# An antibody Fv against an ASCH domain-containing protein

The starting design was an antibody Fv modelled against an ASCH domain-containing protein from Bacillota. All structures and binding effects described here were computed, not measured.

Target sequence: MMKHEMKLNNGPFKNIKNGTKTIELRLNDEKRQLLKIKDLIEFTNRETLEQLLVEIENLYHYPSFEELYKHFDKVAMGYKEDEGADPKDMEEYYSKEEQEKYGVLGIEIKKVR

Starting design: VH: QVQLVQSGAEVKKPGSSVKVSCKASGGSLSDFALSWVRQAPGQGLEWMGWIFAFDDRTNYAQKFQGRVIITADESSNTAYMELNSLKSEDTAVYYCAKRPIATRKNRNRGRTNALDIWGQGTMVTVSS VL: DIVLTQTPLSLPVSLGDQASISCRSSQSLLDSDGNTFFHWYLQKPGQSPKLLIYKVSNRASGVPDRFSGSGSGTDFTLKISRVEAEDLGVYFCSQSLKDFRSTFGAGTKLELK

Here is the predicted structure of the unmutated complex.
Amino acid sequence: MMKHEMKLNNGPFKNIKNGTKTIELRLNDEKRQLLKIKDLIEFTNRETLEQLLVEIENLYHYPSFEELYKHFDKVAMGYKEDEGADPKDMEEYYSKEEQEKYGVLGIEIKKVR
Amino acid sequence: QVQLVQSGAEVKKPGSSVKVSCKASGGSLSDFALSWVRQAPGQGLEWMGWIFAFDDRTNYAQKFQGRVIITADESSNTAYMELNSLKSEDTAVYYCAKRPIATRKNRNRGRTNALDIWGQGTMVTVSS
Amino acid sequence: DIVLTQTPLSLPVSLGDQASISCRSSQSLLDSDGNTFFHWYLQKPGQSPKLLIYKVSNRASGVPDRFSGSGSGTDFTLKISRVEAEDLGVYFCSQSLKDFRSTFGAGTKLELK
């Protein structure tokens, strides 16, 4: 069991804190390949510096965010109910080439009491 | 509006290293990607690499792989480019430049991939 | 790496002339979503480069409408309908198709006869 440190913008951070976001989305790069089920993640809010501790419940591997988005509820991924979920939102951060090279990762999380 | 302000000019000897800073204001380094581009005197532009500070990810041009290290310090909102084993042909003006990241509200604009804001440049002179 | 070839390398003009600069890419810059990641930058004497036109034909903020970009695939053109003194400098074409990596043309110096 390891503790990983990751950072979040204020919006996603609040959604994890209030329990509506349960799936974090990342490239399965070399750093994320170290994640294991039951490891801890300490998130730091980039704006407020507040920290939040979660446990990894599951790790879901897909070849692209286009494929990943077919398998999860959009609110669980951090979208609002009245918002359209679009895997191209992730291409601002992770190029098609990076997704093809590494694959993508859905990280299911639960807050630690 | 984001602004990028770079450190001052440097004179270096061959074989040494230089570390140029690029401080962002008017926005967070985590909200965009940052590229480094250099220009030798009287020459064109040469892309060196980028950093995405959000998850500390870098990508280097093949020519500079193994000699360049690009880093970010989010606490000071400052990025750095370090170039090692300097030669006289590394004499250039070094620029940092921003690639914007569109928000969900702006999906209709689509991704641009262009470098929209540039720092003022840092002259690095390598001479014996 | 994708190579961009600019012509001409030097373009002497009189004020009020129409000017035309060409850039050819070693491979298509069209991505699978219909975006063409080809751009023009202007570097005025003693200044940093500035974004002039992005994605072939879109003028950056504050760029006058005497600048127009066109082209597709591998062949691109920048036109200035009536050259003004403030337009003098070096024009660079650029691409950013894959992995957010950029390459630049050699530049075209727009200068007075």

Numbering is sequential along each chain. Binder residues are labelled heavy or light, and all others belong to the target.

The arginine-rich CDR-H3 lay along an acidic stretch from Glu83 to Glu92. CDR-H2 met Arg46, Tyr93 and Tyr94, while the light chain covered Lys88 and Ser95 to Glu97. Each round modified the baseline, meaning the best design up to that point.

## CDR-H3 around target Glu92

Round 1 made heavy Arg99Tyr, replacing an arginine that hydrogen-bonded to the Glu92 backbone. With tyrosine swapped in, the Fv ended up a far weaker predicted binder. No reliable pose emerged, so the tyrosine's contacts could not be read.

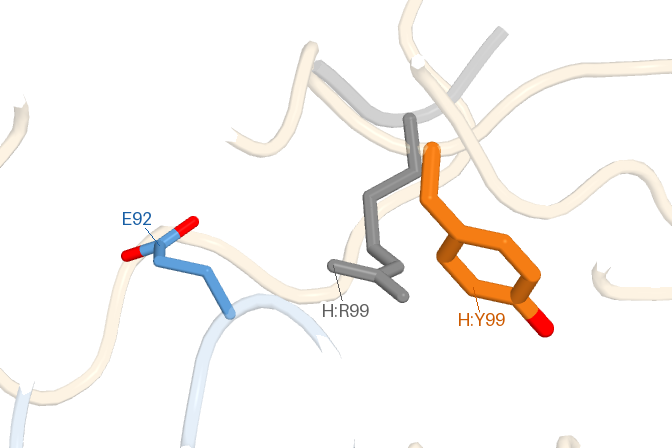
Heavy Arg99Tyr beside target Glu92, with the old side chain gray, the new one orange and the target blue. The close-ups each come from a single predicted structure, whose polar contacts are dashed; a bond that most other predictions lack is treated as absent in the text.

Round 2 combined heavy Ala102Arg/Arg107Asn. The alanine lay against Glu92 and made a backbone hydrogen bond to it, while the arginine touched Gly84 and Asp86 and formed a salt bridge with Asp89. This binder was predicted to underperform the baseline. Heavy Arg102 kept the alanine's contacts, but heavy Asn107 found no lasting partner, and two light-chain interactions lapsed. Losing a long cation beside acidic residues was a plausible cause, though neither substitution was tested alone.

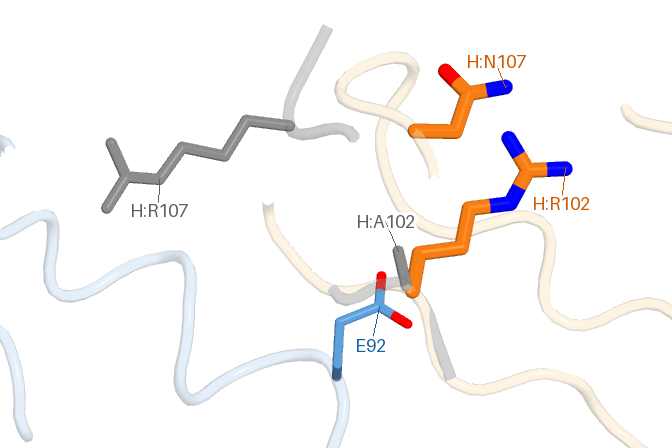
Heavy Ala102Arg/Arg107Asn near target Glu92, with the old binder overlaid on the new pose.

## The light-chain loops and CDR-H2

Round 3 made light Asp99Asn. The aspartate hydrogen-bonded to Ser95 and, through the backbone, to Glu97, with its charge close to Glu97 and Glu98. Carrying asparagine, the binder was expected to attach more firmly, and it became the baseline. Both hydrogen bonds survived, so the similarly sized amide probably relieved repulsion while preserving the fit.

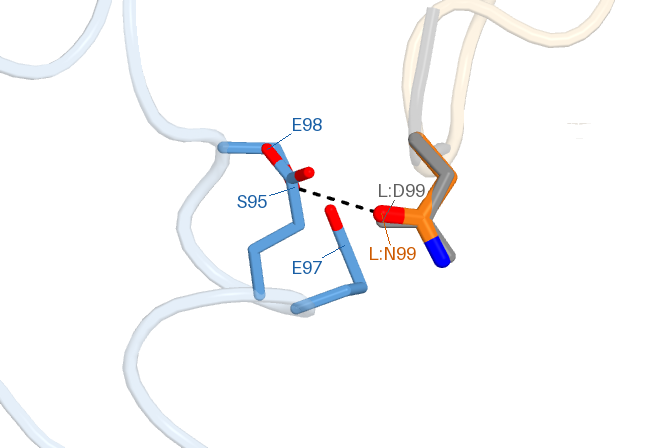
Light Asp99Asn with target Ser95, Glu97 and Glu98.

Round 4 tried heavy Phe54Tyr, where phenylalanine rested on Arg46 and made a backbone hydrogen bond to it. The computed verdict was inconsequential, and the baseline stayed. Tyrosine made the same contacts, and its hydroxyl apparently added nothing useful.

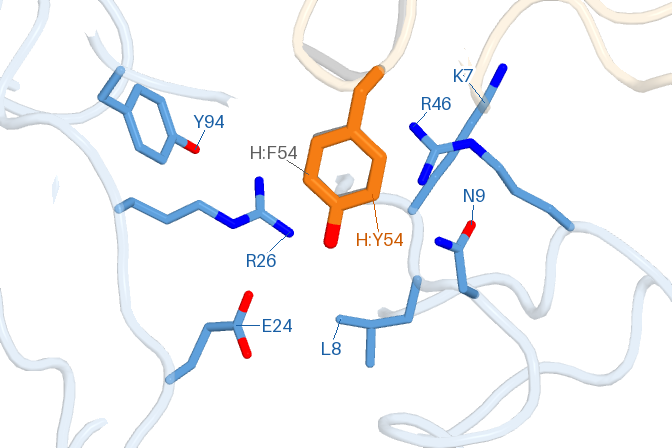
Heavy Phe54Tyr among target residues including Asn9, Arg26 and Arg46.

Round 5 made light Ser32Val at a serine that only grazed Lys96. With valine swapped in, predicted binding ended up much like that of the baseline, which was retained. Valine settled against Lys96, but this small contact seemed to count for little.

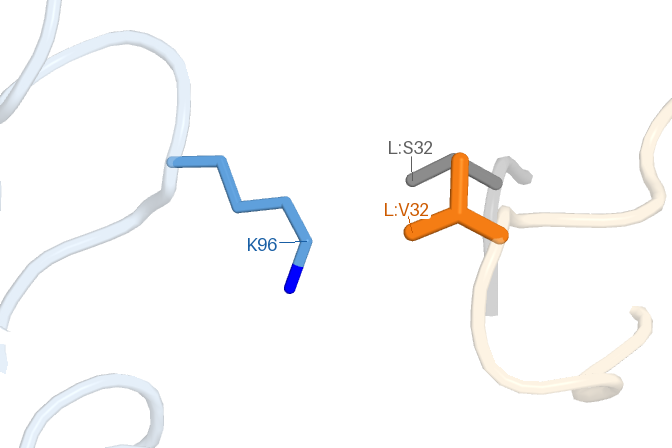
Light Ser32Val beside target Lys96.

## CDR-H3 and the surrounding loops

Round 6 introduced heavy Asn113Arg at a position with no stable target contact. This binder was predicted to outbind the baseline and replaced it. The new arginine merely brushed Glu91. However, heavy Arg111 traded its Glu91 salt bridge for bridges to Asp86 and Asp89, lay against Lys88 and no longer sat near the positive Lys96. The benefit may therefore have been indirect, through better charge pairing along the loop.

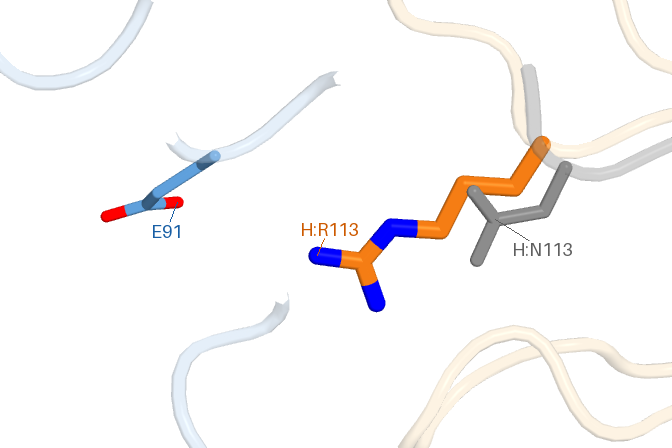
Heavy Asn113Arg beside target Glu91.

Round 7 combined heavy Arg104Lys/light Asn99Arg. The arginine lay on Tyr79 and paired with Glu83, and the asparagine bonded to Ser95 and Glu97. Carrying both substitutions, the binder was expected to attach far less firmly. Lysine kept the Tyr79 and Glu83 contacts, whereas light Arg99 left the asparagine's partners for Glu91 and Glu92. That shift suggested a poor fit for a long side chain in CDR-L3, but the two effects could not be separated.

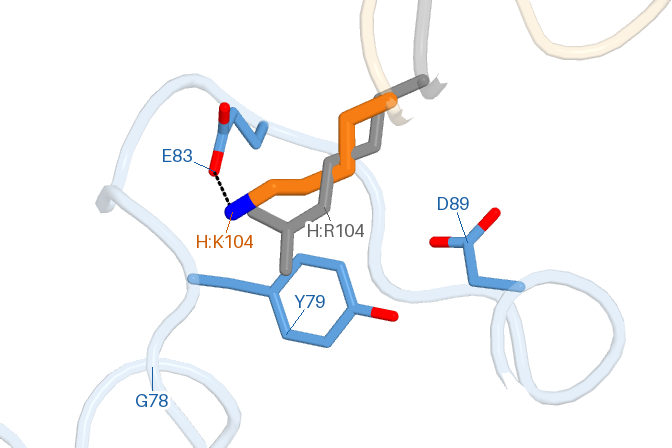
Heavy Arg104Lys with target Gly78, Tyr79, Glu83 and Asp89.

Round 8 made heavy Ser30Gln/light Asp31Thr. The serine touched Arg46, and the aspartate formed a salt bridge with Lys96. The predicted verdict was detrimental. Glutamine added a hydrogen bond to Arg46, but threonine held no steady contact and light Asn99 stopped resting on Glu97. The lost charge pair may have outweighed the new bond, although neither change was isolated.

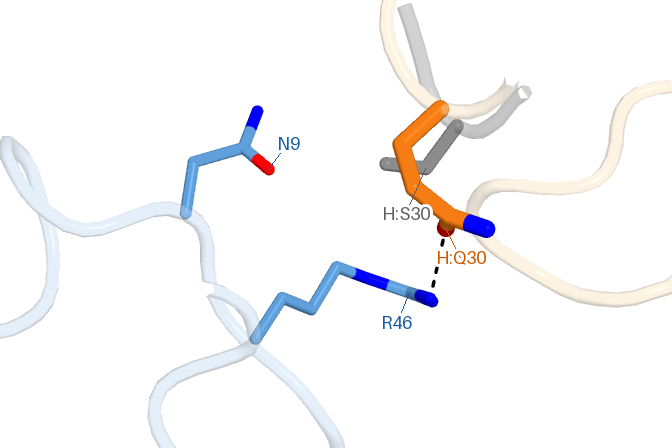
Heavy Ser30Gln with target Asn9 and Arg46.

## CDR-H2 and CDR-H3 on either side of target Tyr93

Round 9 tried heavy Asp55Tyr, replacing an aspartate hydrogen-bonded to Tyr94. The swap left a weaker predicted binder. Tyrosine kept that bond and pressed against Arg26, Tyr93 and Tyr94. Nearby, heavy Arg57 gained a salt bridge to Asp29 but lost its bond to the Tyr93 backbone. The ring may have disturbed its neighbours, or the negative charge may have been useful near Arg26.

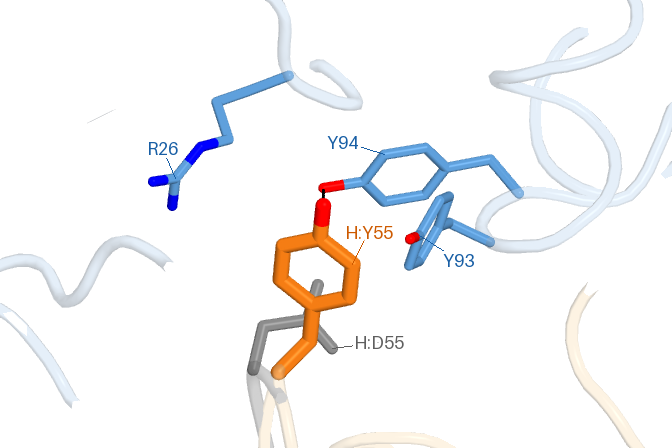
Heavy Asp55Tyr with target Arg26, Tyr93 and Tyr94.

Round 10 made heavy Arg111Trp. The arginine paired with Asp86 and Asp89 and lay along Lys88 and Glu92. The tryptophan binder underperformed the baseline in the prediction. It retained the packing and hydrogen-bonded to Glu92, and heavy Arg113 paired with Glu91. These gains apparently could not replace a positive charge shared by two aspartates.

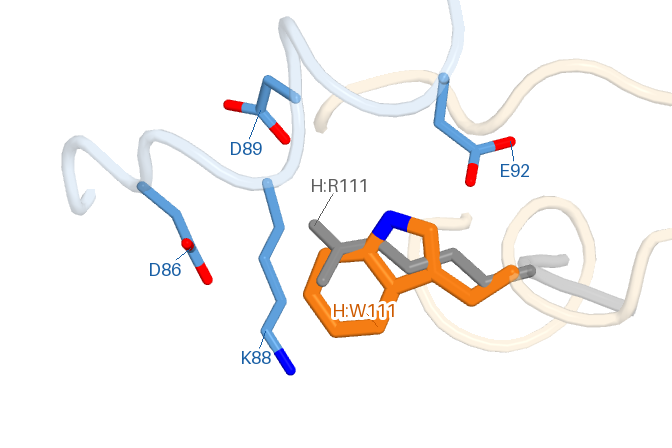
Heavy Arg111Trp with target Asp86, Lys88, Asp89 and Glu92.

Round 11 combined heavy Arg99Ile/Arg104Lys. The first arginine bonded to the Glu92 backbone, and the second engaged Tyr79 and Glu83. Carrying the pair, the binder was expected to hold far less firmly. Isoleucine made no lasting contact, lysine kept only Tyr79, and heavy Arg111 lost Asp86. Isoleucine's inability to donate a side-chain hydrogen bond probably mattered, though lysine may have contributed.

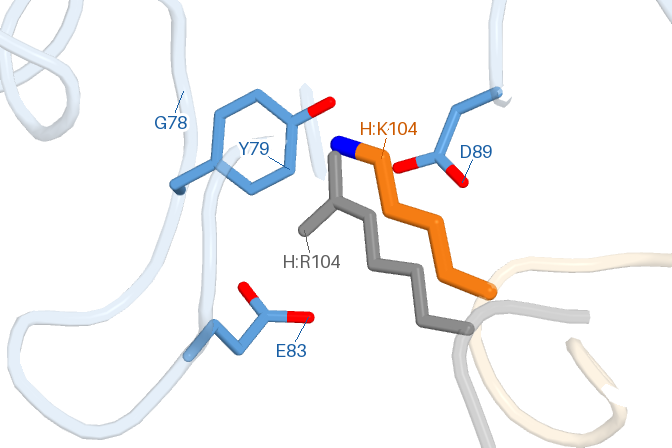
Heavy Arg104Lys near target Gly78, Tyr79, Glu83 and Asp89.

Round 12 tried heavy Phe54Asp, where the ring touched Asn9 and Arg46 and the backbone bonded to Arg46. The substitution was computed to be inconsequential and was not kept. Aspartate preserved the backbone bond and formed a salt bridge with Arg46, perhaps compensating for the missing ring.

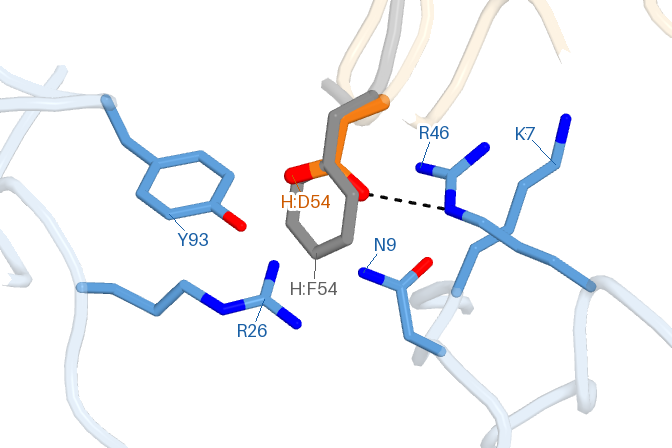
Heavy Phe54Asp among target residues including Asn9, Arg46 and Tyr93.

Round 13 made heavy Arg99Gln alone, again replacing the hydrogen-bond donor to the Glu92 backbone. With glutamine swapped in, predicted binding ended up far weaker. Glutamine found no stable partner, and heavy Arg111 lost both aspartate bridges. This suggested that heavy Arg99 both reached the target and helped position the rest of CDR-H3.

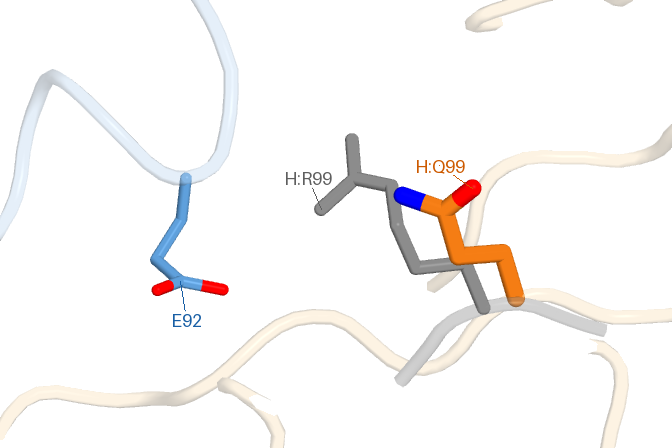
Heavy Arg99Gln beside target Glu92.

Round 14 combined heavy Phe52Met/Ala53Thr. The phenylalanine rested on Tyr93, and the alanine scarcely reached Arg46. This binder was predicted to outbind the baseline and was carried forward. Methionine stayed on Tyr93, and threonine made a backbone hydrogen bond to Arg46. Heavy Asp55 gained salt bridges to Arg26 and Arg32 and packing against Tyr94, while the heavy Phe54 ring left Asn9 and Arg46. The loop had probably reseated more favorably, though neither substitution could be credited alone.

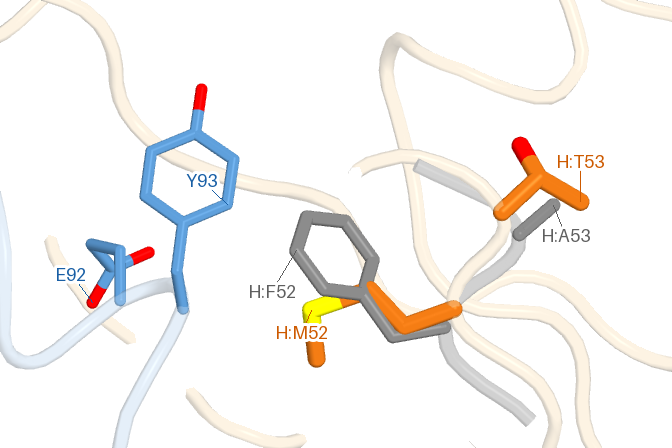
Heavy Phe52Met/Ala53Thr with target Glu92 and Tyr93.

Round 15 made heavy Trp50Phe/Phe54Leu. The tryptophan skimmed Glu98, and the phenylalanine now lay on Tyr93 while keeping its backbone bond to Arg46. Carrying both, the binder was expected to attach less firmly. Heavy Phe50 had no steady contact, and leucine touched Arg46 and Tyr93 without the backbone bond. Heavy Asp55 also lost its packing on Tyr94. Either smaller side chain may have loosened the loop.

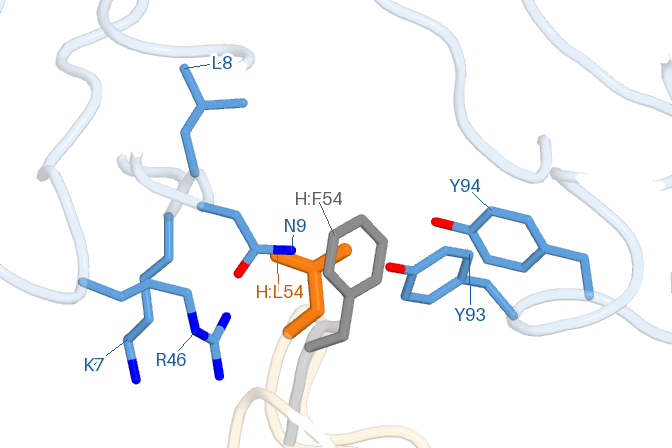
Heavy Phe54Leu among target residues including Arg46, Tyr93 and Tyr94.

## The interface as a whole

The best design came from round 14 and carried heavy Phe52Met/Ala53Thr/Asn113Arg and light Asp99Asn. It was predicted to bind far better than the start, with a confidently modelled interface.

Final design: VH: QVQLVQSGAEVKKPGSSVKVSCKASGGSLSDFALSWVRQAPGQGLEWMGWIMTFDDRTNYAQKFQGRVIITADESSNTAYMELNSLKSEDTAVYYCAKRPIATRKNRNRGRTRALDIWGQGTMVTVSS VL: DIVLTQTPLSLPVSLGDQASISCRSSQSLLDSDGNTFFHWYLQKPGQSPKLLIYKVSNRASGVPDRFSGSGSGTDFTLKISRVEAEDLGVYFCSQSLKNFRSTFGAGTKLELK

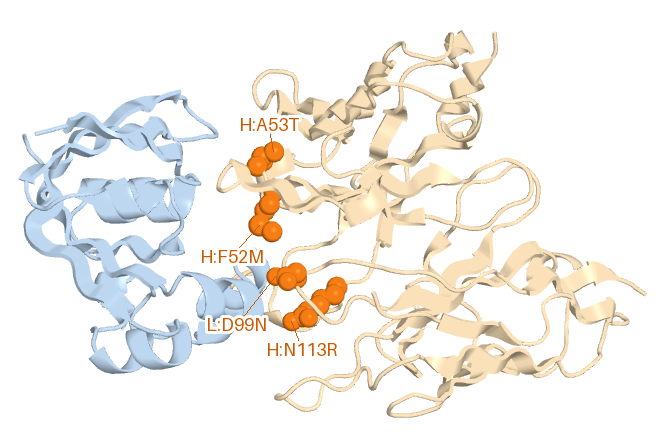
The final complex, with the target pale blue, the binder pale orange and the side chains that differ from the start as orange spheres.

The predictions favored arginines along the target's acidic stretch: heavy Arg99 on the Glu92 backbone, heavy Arg111 between Asp86 and Asp89, and heavy Arg113, which finally paired with Glu91. Heavy Arg104 and heavy Arg107 also seemed worth keeping for Glu83 and Asp89, though they were changed only in combinations. Beside Glu97 and Glu98, a short neutral amide was preferred at light 99, while light Asp33 supplied a negative charge for Lys88 and Lys96.

In CDR-H2, the predictions favored the heavy Met52 and heavy Thr53 pair against Tyr93 and Arg46, with an aspartate at heavy 55 facing Arg26 and Arg32. Heavy 54 tolerated tyrosine or aspartate before that pair was introduced, both keeping the backbone bond to Arg46. The changes to avoid were, above all, replacing heavy Arg99, and also trading the charges at heavy 55 or heavy 111 for bulky aromatic rings.